Editing a minibinder against MazF

The target is the bacterial protein MazF (transcriptional modulator of MazE/toxin).

Target sequence: MSLPYHPKQGAIVICDFKGFVPPEMVKRRPAVIVSPRMRKREGLCTIVPLSTTPPKDIEAYHYKLFIDPVLPEPYNAEFHWVKADMVYTVSLDRLYLPFCGKDQGKRMYDKRIISRDDLVNIQQCILAGLGINA

Starting binder sequence: SQLEETYRMIASVIREFGLDPAELEAAYERLSRSGDENAAGERLVDAFYEHQIPRLSRAGLRKLLRLAIDAHQESDEWYPGYVDLIMAVHEQLQ

In silico complex, binder last:
């Protein structure tokens, strides 16, 4: 079920990119929330996607994010590359918390927020992807 | 505290919709002495989930969901207890 609320900056979510066009993301991918909630912008969230595939050429807009403990399958790698050149503003209807299975019939979710240092580094990578010196 | 605010949210809706909050109140008082506010918040939502969420009307669940979302979205601090409450109530409404 999609999120009924705006996640905090730095939250790790799953984004369903169904309906996008390659070379855009087109599958479910982990992503980081990079925008705060804006009271006059209802139902939208700005994100950057994660990938476990290393870039062929590491650029200033790439950030190697360490995730420990790992996210639930199928996203259970220790390292994810943040593609901060791929900034998306999407509907909350595309966003989900990572599902961690059931405990006594209750659905469990990964609710983590990345560190402040990681968030700042990702934001700097976004600026680099926009051609802004930081 | 955000634990106290979570308790007051749940208890106010429970009372408004004709349920007895006594078990939740007892759980809150034990948990408020524990010293670990994130774990206490999670356990408080678990107590609510097991004993009272199946009995609360859909109108009560919708009111509680709105209150929890507003608390989460208006807080400057990260508190996982609001997300626990949001997801438990939202799941029940599905």

All structures and outcomes here are computed predictions; binding was never measured.

1. Problem: The starting binder is the first parent sequence, and its Val83, in helix 5, rests against target Tyr5 and Lys111. Classify the Val83Asn variant as predicted to be affinity-enhancing, affinity-reducing or neutral. Solution: Affinity-reducing. Asn83 hydrogen-bonds to Tyr5, and some contacts form elsewhere, but binder Gln73 loses its hydrogen bond to the target's His6 backbone. A polar amide probably suits this spot less than a nonpolar side chain.

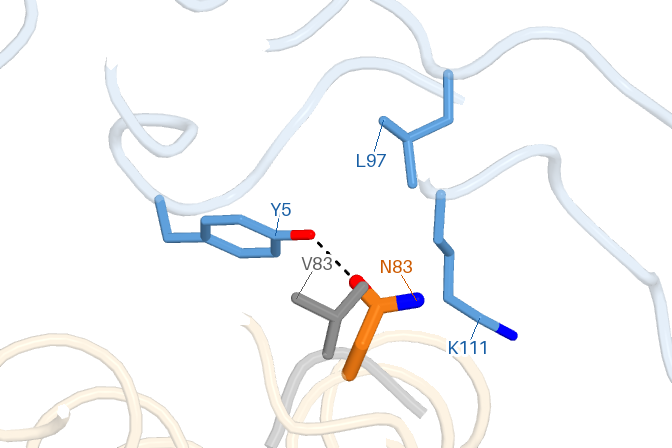
Val83Asn, with the old side chain gray, the new one orange, and target Tyr5, Leu97 and Lys111 blue. Here and below, any dashes link polar atoms that lie close in one sampled model; the text goes by what most predictions agree on, which may be fewer bonds.

2. Problem: In binder helix 3, Glu42 grazes target Met108 and Tyr49 leans on Lys106; in helix 5, His90 meets target Met1 and Pro4. Is predicted binding stronger or weaker with Glu42Trp+Tyr49Phe+His90Gln? Solution: Weaker. Trp42 settles against Met108 and Gln90 keeps both partners, but Phe49 only brushes Lys106. That looser contact may matter, though no single edit can be blamed.

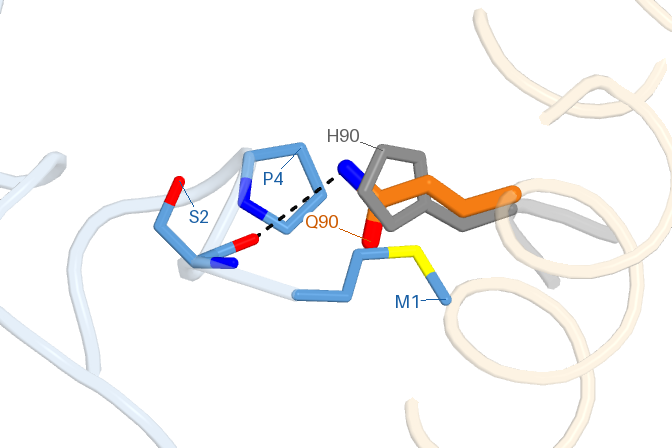
His90Gln beside target Met1, Ser2 and Pro4.

3. Problem: Binder Glu74, in helix 4, forms a salt bridge with target Arg39. Give me a call on Glu74Asp: keep, cut or indifferent? Solution: Indifferent; predicted binding is flat, and the parent sequence stays. The shorter acid still reaches Arg39.

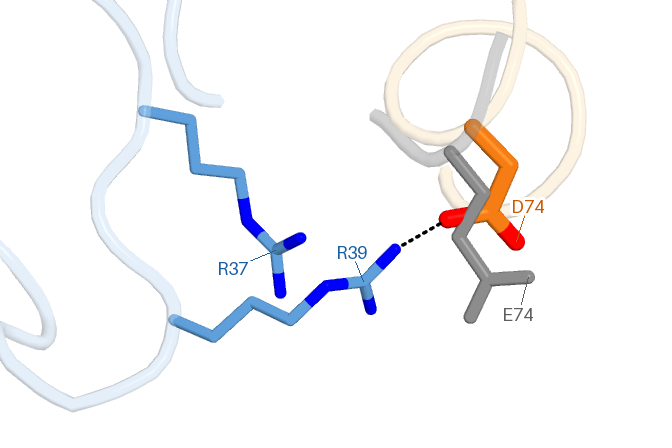
Glu74Asp beside target Arg37 and Arg39.

4. Problem: Binder Ile86, in helix 5, lies against target Pro4 and Tyr5. True or false: Ile86Arg strengthens predicted binding. Solution: False; it gets far weaker. The binder can no longer be placed reliably on the target. A long, charged side chain probably fits poorly against these two rings.

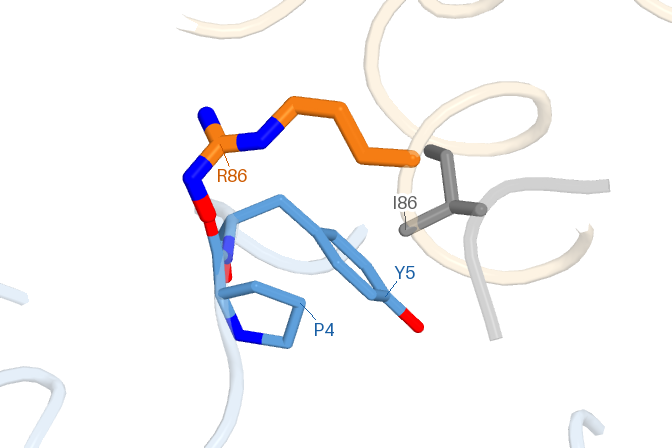
Ile86Arg beside target Pro4 and Tyr5.

5. Problem: Binder Met87, in helix 5, touches target Leu97 and Tyr109. If we make Met87Asp, do we lose predicted affinity? Solution: Yes, it falls sharply, and the binder's position becomes uncertain. Burying a short acid against this hydrophobic patch is likely costly.

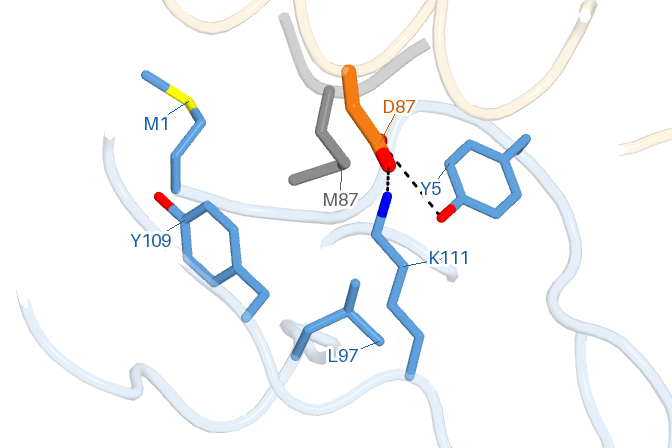
Met87Asp with nearby target residues, including Leu97 and Tyr109.

6. Problem: Binder Ile69, in helix 4, sits against target Pro4 and Tyr5. Classify the predicted effect of Ile69Thr on affinity. Solution: Affinity-reducing. Thr69 only skims both residues, and binder Gln73 loses its bond to the target's His6 backbone. Threonine seems too small and polar to fill the space.

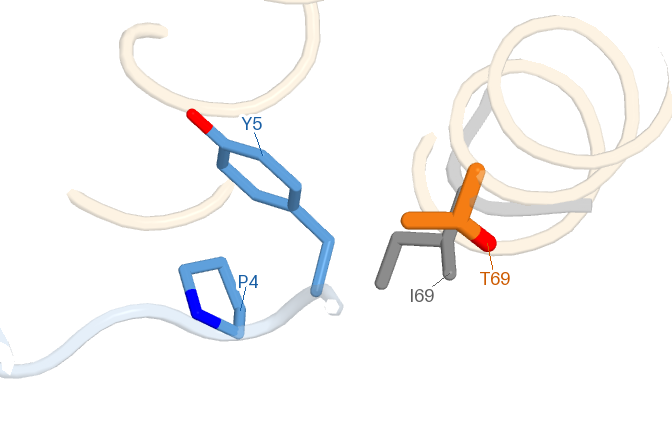
Ile69Thr beside target Pro4 and Tyr5.

7. Problem: Binder His72, in helix 4, contacts target Tyr5 and Lys8, with a backbone hydrogen bond to Lys8. Pick the word for His72Ile's predicted binding: stronger or weaker? Solution: Neither; about equal, so the parent sequence stays. Ile72 keeps only Tyr5, while binder Glu42 gains a salt bridge with target Lys111, which may offset the loss.

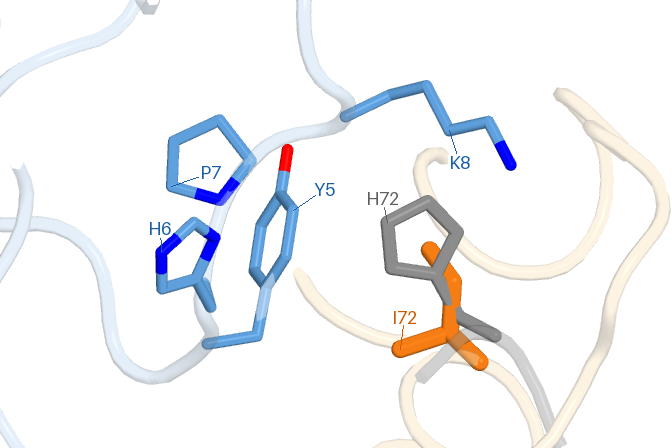
His72Ile beside target Tyr5, His6, Pro7 and Lys8.

8. Problem: Binder Gln52, in helix 3, has no lasting contact with the target. Keep, cut or indifferent on Gln52Tyr? Solution: Keep; predicted binding improves, and this variant becomes the parent sequence. Tyr52 also stays off the target, but binder Tyr49 now touches target Gly105 and hydrogen-bonds to its backbone. The new ring may help position Tyr49, one helical turn away.

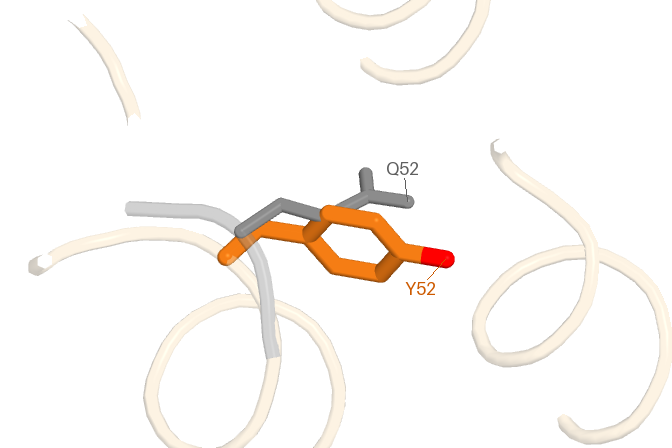
Gln52Tyr, with no target residue close enough to draw.

9. Problem: Binder His90 lies against target Met1 and Pro4. True or false: His90Ile strengthens predicted binding. Solution: False; it gets weaker. Ile90 keeps both partners, but binder Ile69 and Val83 lose target Tyr5, and binder His72 loses a bond to the target's His6 backbone. The branched side chain may shift how the binder sits.

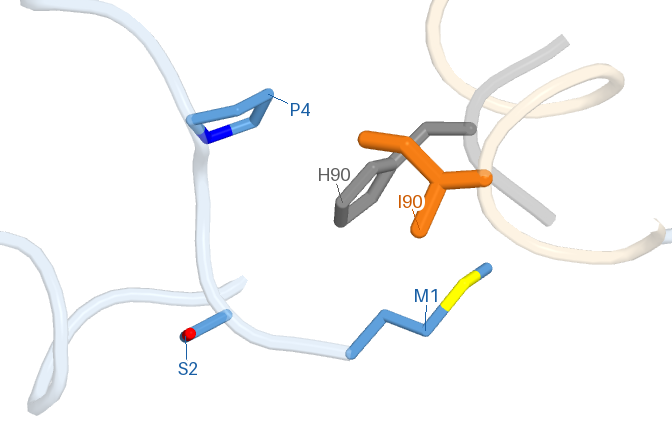
His90Ile beside target Met1, Ser2 and Pro4.

10. Problem: Binder Ile86 touches target Pro4 and Tyr5. If we make Ile86Phe, do we lose predicted affinity? Solution: Yes, it falls steeply, and no dependable binding arrangement emerges. Phenylalanine is hydrophobic yet fares badly, as arginine did, which suggests that space here is tight.

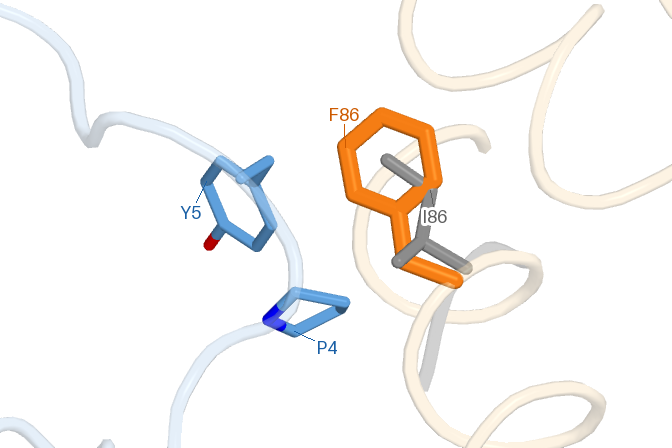
Ile86Phe beside target Pro4 and Tyr5.

11. Problem: Binder His72 contacts target Tyr5 and Lys8, Gln73 touches Arg37, and both hydrogen-bond to the target's His6 backbone. Binder Met87 meets target Leu3, Leu97 and Tyr109. Classify the predicted effect of His72Leu+Gln73Asp+Met87Leu on affinity. Solution: Affinity-reducing. Asp73 gains a salt bridge with Arg37, but both His6 bonds vanish, Leu87 misses Leu3, and binder Tyr49 leaves target Gly105. Together these losses probably outweigh the new charge pair.

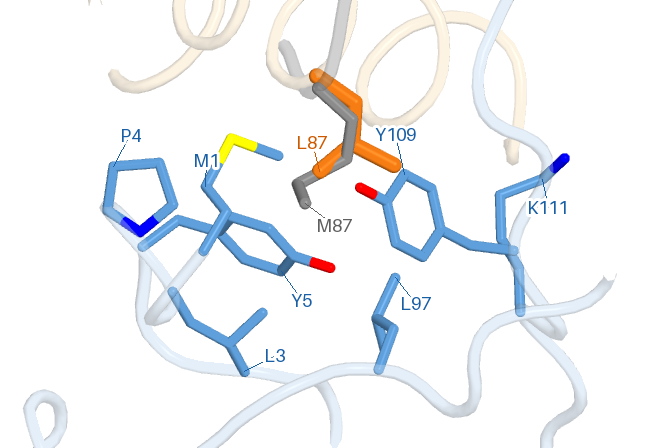
Met87Leu with nearby target residues, including Leu3, Leu97 and Tyr109.

12. Problem: Binder Asp46 (helix 3) and Asp84 (helix 5) form salt bridges with target Lys106 and Lys111 respectively, while binder Ile69 touches target Pro4 and Tyr5. Is predicted binding stronger or weaker with Asp46Glu+Ile69Arg+Asp84His? Solution: Far weaker. Glu46 keeps its bridge, but His84 touches Lys111 and Met108 without one. Arg69 trades its nonpolar contacts for a hydrogen bond to the Pro4 backbone, and the bonds to target Gly105 and from binder Gln73 to target His6 disappear. The edits at 69 and 84 are plausible causes, though neither is tested alone.

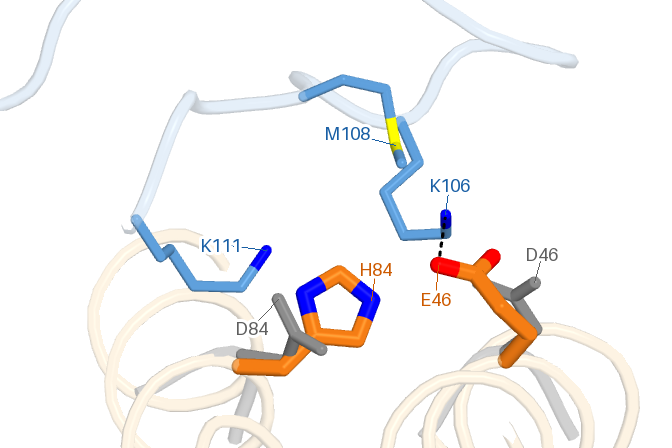
Asp84His and Asp46Glu beside target Lys106, Met108 and Lys111.

13. Problem: Binder Glu77, in a loop, just brushes target Lys8. What is the call on Glu77Ile? Solution: Indifferent; predicted binding is flat, and the edit is not kept. Ile77 makes no persistent target contact, and the original one was probably too faint to matter.

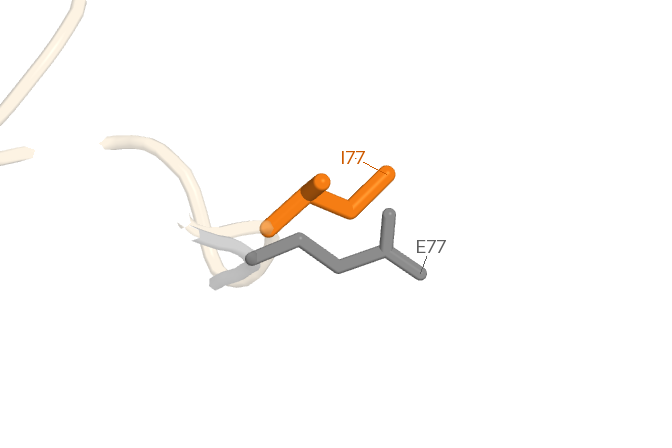
Glu77Ile, with no target residue close enough to draw.

14. Problem: Binder His90 touches target Met1 and Pro4. True or false: His90Val strengthens predicted binding. Solution: False; it gets weaker. Val90 retains both contacts and a few form elsewhere, but binder Ile69 loses target Tyr5, His72 its bond to target His6, and Glu91 its contact with target Met1. As with isoleucine, histidine's shape or polarity seems hard to replace.

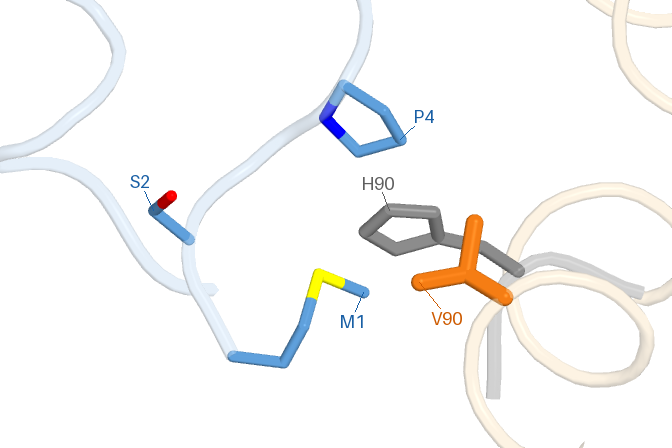
His90Val beside target Met1, Ser2 and Pro4.

15. Problem: Binder Gln92, in helix 5, makes no regular target contact. If we make Gln92Arg, do we lose predicted affinity? Solution: No, we gain it, and this variant becomes the parent sequence. Arg92 stays clear of the target too, and binder His72 loses its bond to target His6, so the contacts do not explain the gain.

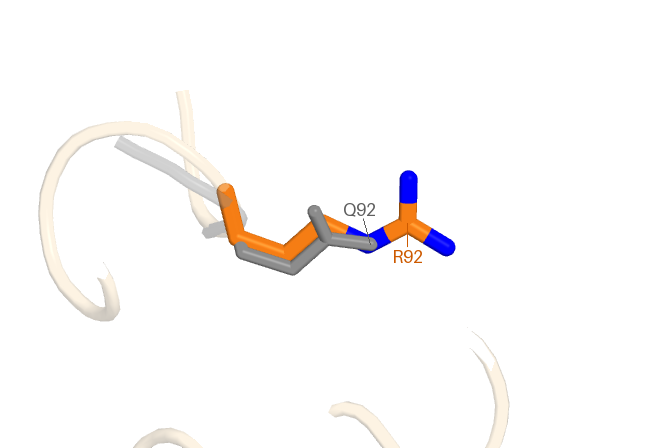
Gln92Arg, with no target residue close enough to draw.

16. Problem: Binder Glu74 now forms salt bridges with target Arg37 and Arg39. Classify the predicted effect of Glu74Tyr on affinity. Solution: Neutral; the parent sequence stays. Tyr74 loses both bridges, while binder Gln73 moves its hydrogen bond from target His6 to Arg37. These charge pairs apparently add little, perhaps because water competes for them.

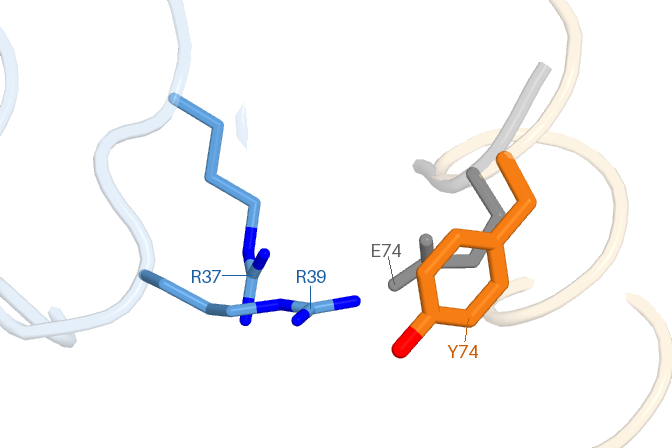
Glu74Tyr beside target Arg37 and Arg39.

17. Problem: Binder Thr6 (helix 1) and Leu67 (helix 4) lack stable target contacts, while loop residue Trp78 lies against target Lys111 and Ile113. Is predicted binding stronger or weaker with Thr6Leu+Leu67Met+Trp78Asn? Solution: Stronger, and all three edits enter the parent sequence. Asn78 touches target Lys8 and Ile113 and hydrogen-bonds to the Lys111 backbone, though binder Val83 loses target Tyr5. The new bond may help, or Leu6 and Met67, still off the target, may steady the fold; their effects cannot be separated.

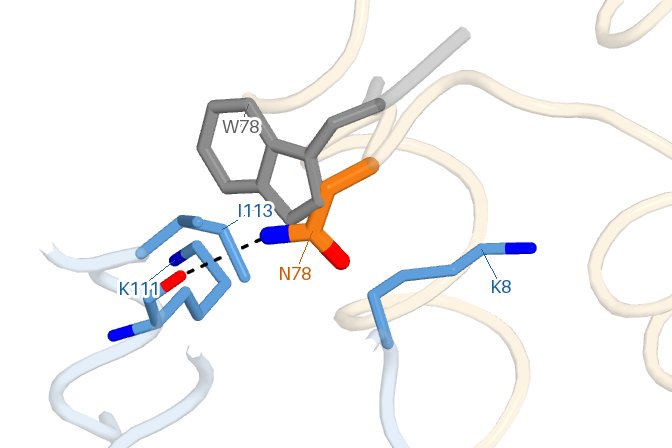
Trp78Asn beside target Lys8, Lys111 and Ile113.

18. Problem: Binder His72 contacts target Tyr5 and Lys8, bonding to Lys8 through its backbone. Keep, cut or indifferent on His72Leu? Solution: Indifferent; predicted binding is flat, and the parent sequence stays. Leu72 preserves these contacts, although neighboring Gln73 and Glu74 lose some. This hints that the other edits drove the decline in variant 11, albeit on an earlier parent sequence.

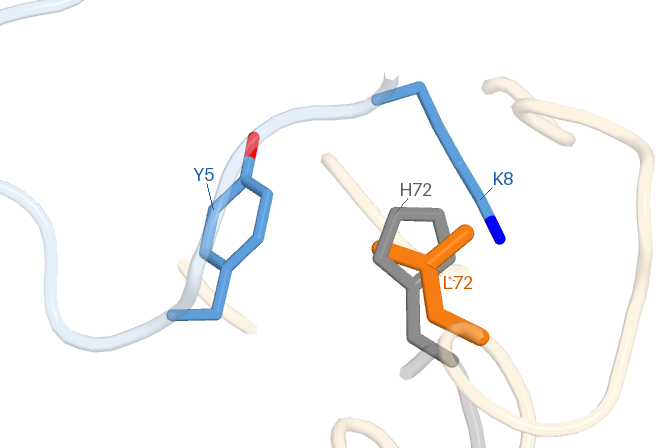
His72Leu beside target Tyr5 and Lys8.

The best design is variant 17, carrying Thr6Leu+Gln52Tyr+Leu67Met+Trp78Asn+Gln92Arg. It is predicted to bind far better than the starting binder, with a confidently modelled interface.

Final binder sequence: SQLEELYRMIASVIREFGLDPAELEAAYERLSRSGDENAAGERLVDAFYEHYIPRLSRAGLRKLLRMAIDAHQESDENYPGYVDLIMAVHERLQ

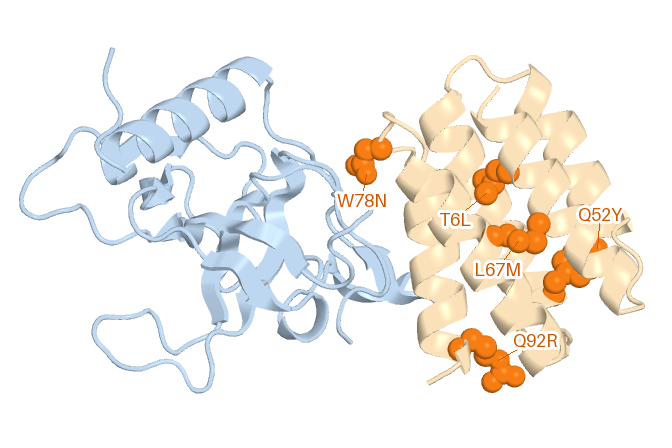
The final complex, with the target pale blue, the binder pale orange, and side chains that differ from the start as orange spheres.

For this target, the predictions favor a close-fitting nonpolar center: binder Ile69 and Ile86 against target Pro4 and Tyr5, Met87 against Leu3, Leu97 and Tyr109, and Val83 beside Lys111. They also favor histidine at binder position 90, next to target Met1 and Pro4.

Around that center, the favored design pairs binder Glu42, Asp46 and Asp84 with target Lys106 and Lys111, and hydrogen-bonds Tyr49, Gln73 and Asn78 to the target backbone, though these roles are not tested singly. Binder positions 72, 74 and 77 tolerate the substitutions tried, while Tyr52 and Arg92 improve predicted binding without touching the target. The predictions argue against polar side chains at 69 and 83, branched nonpolar ones at 90, and above all a bulky residue at 86 or an acid at 87.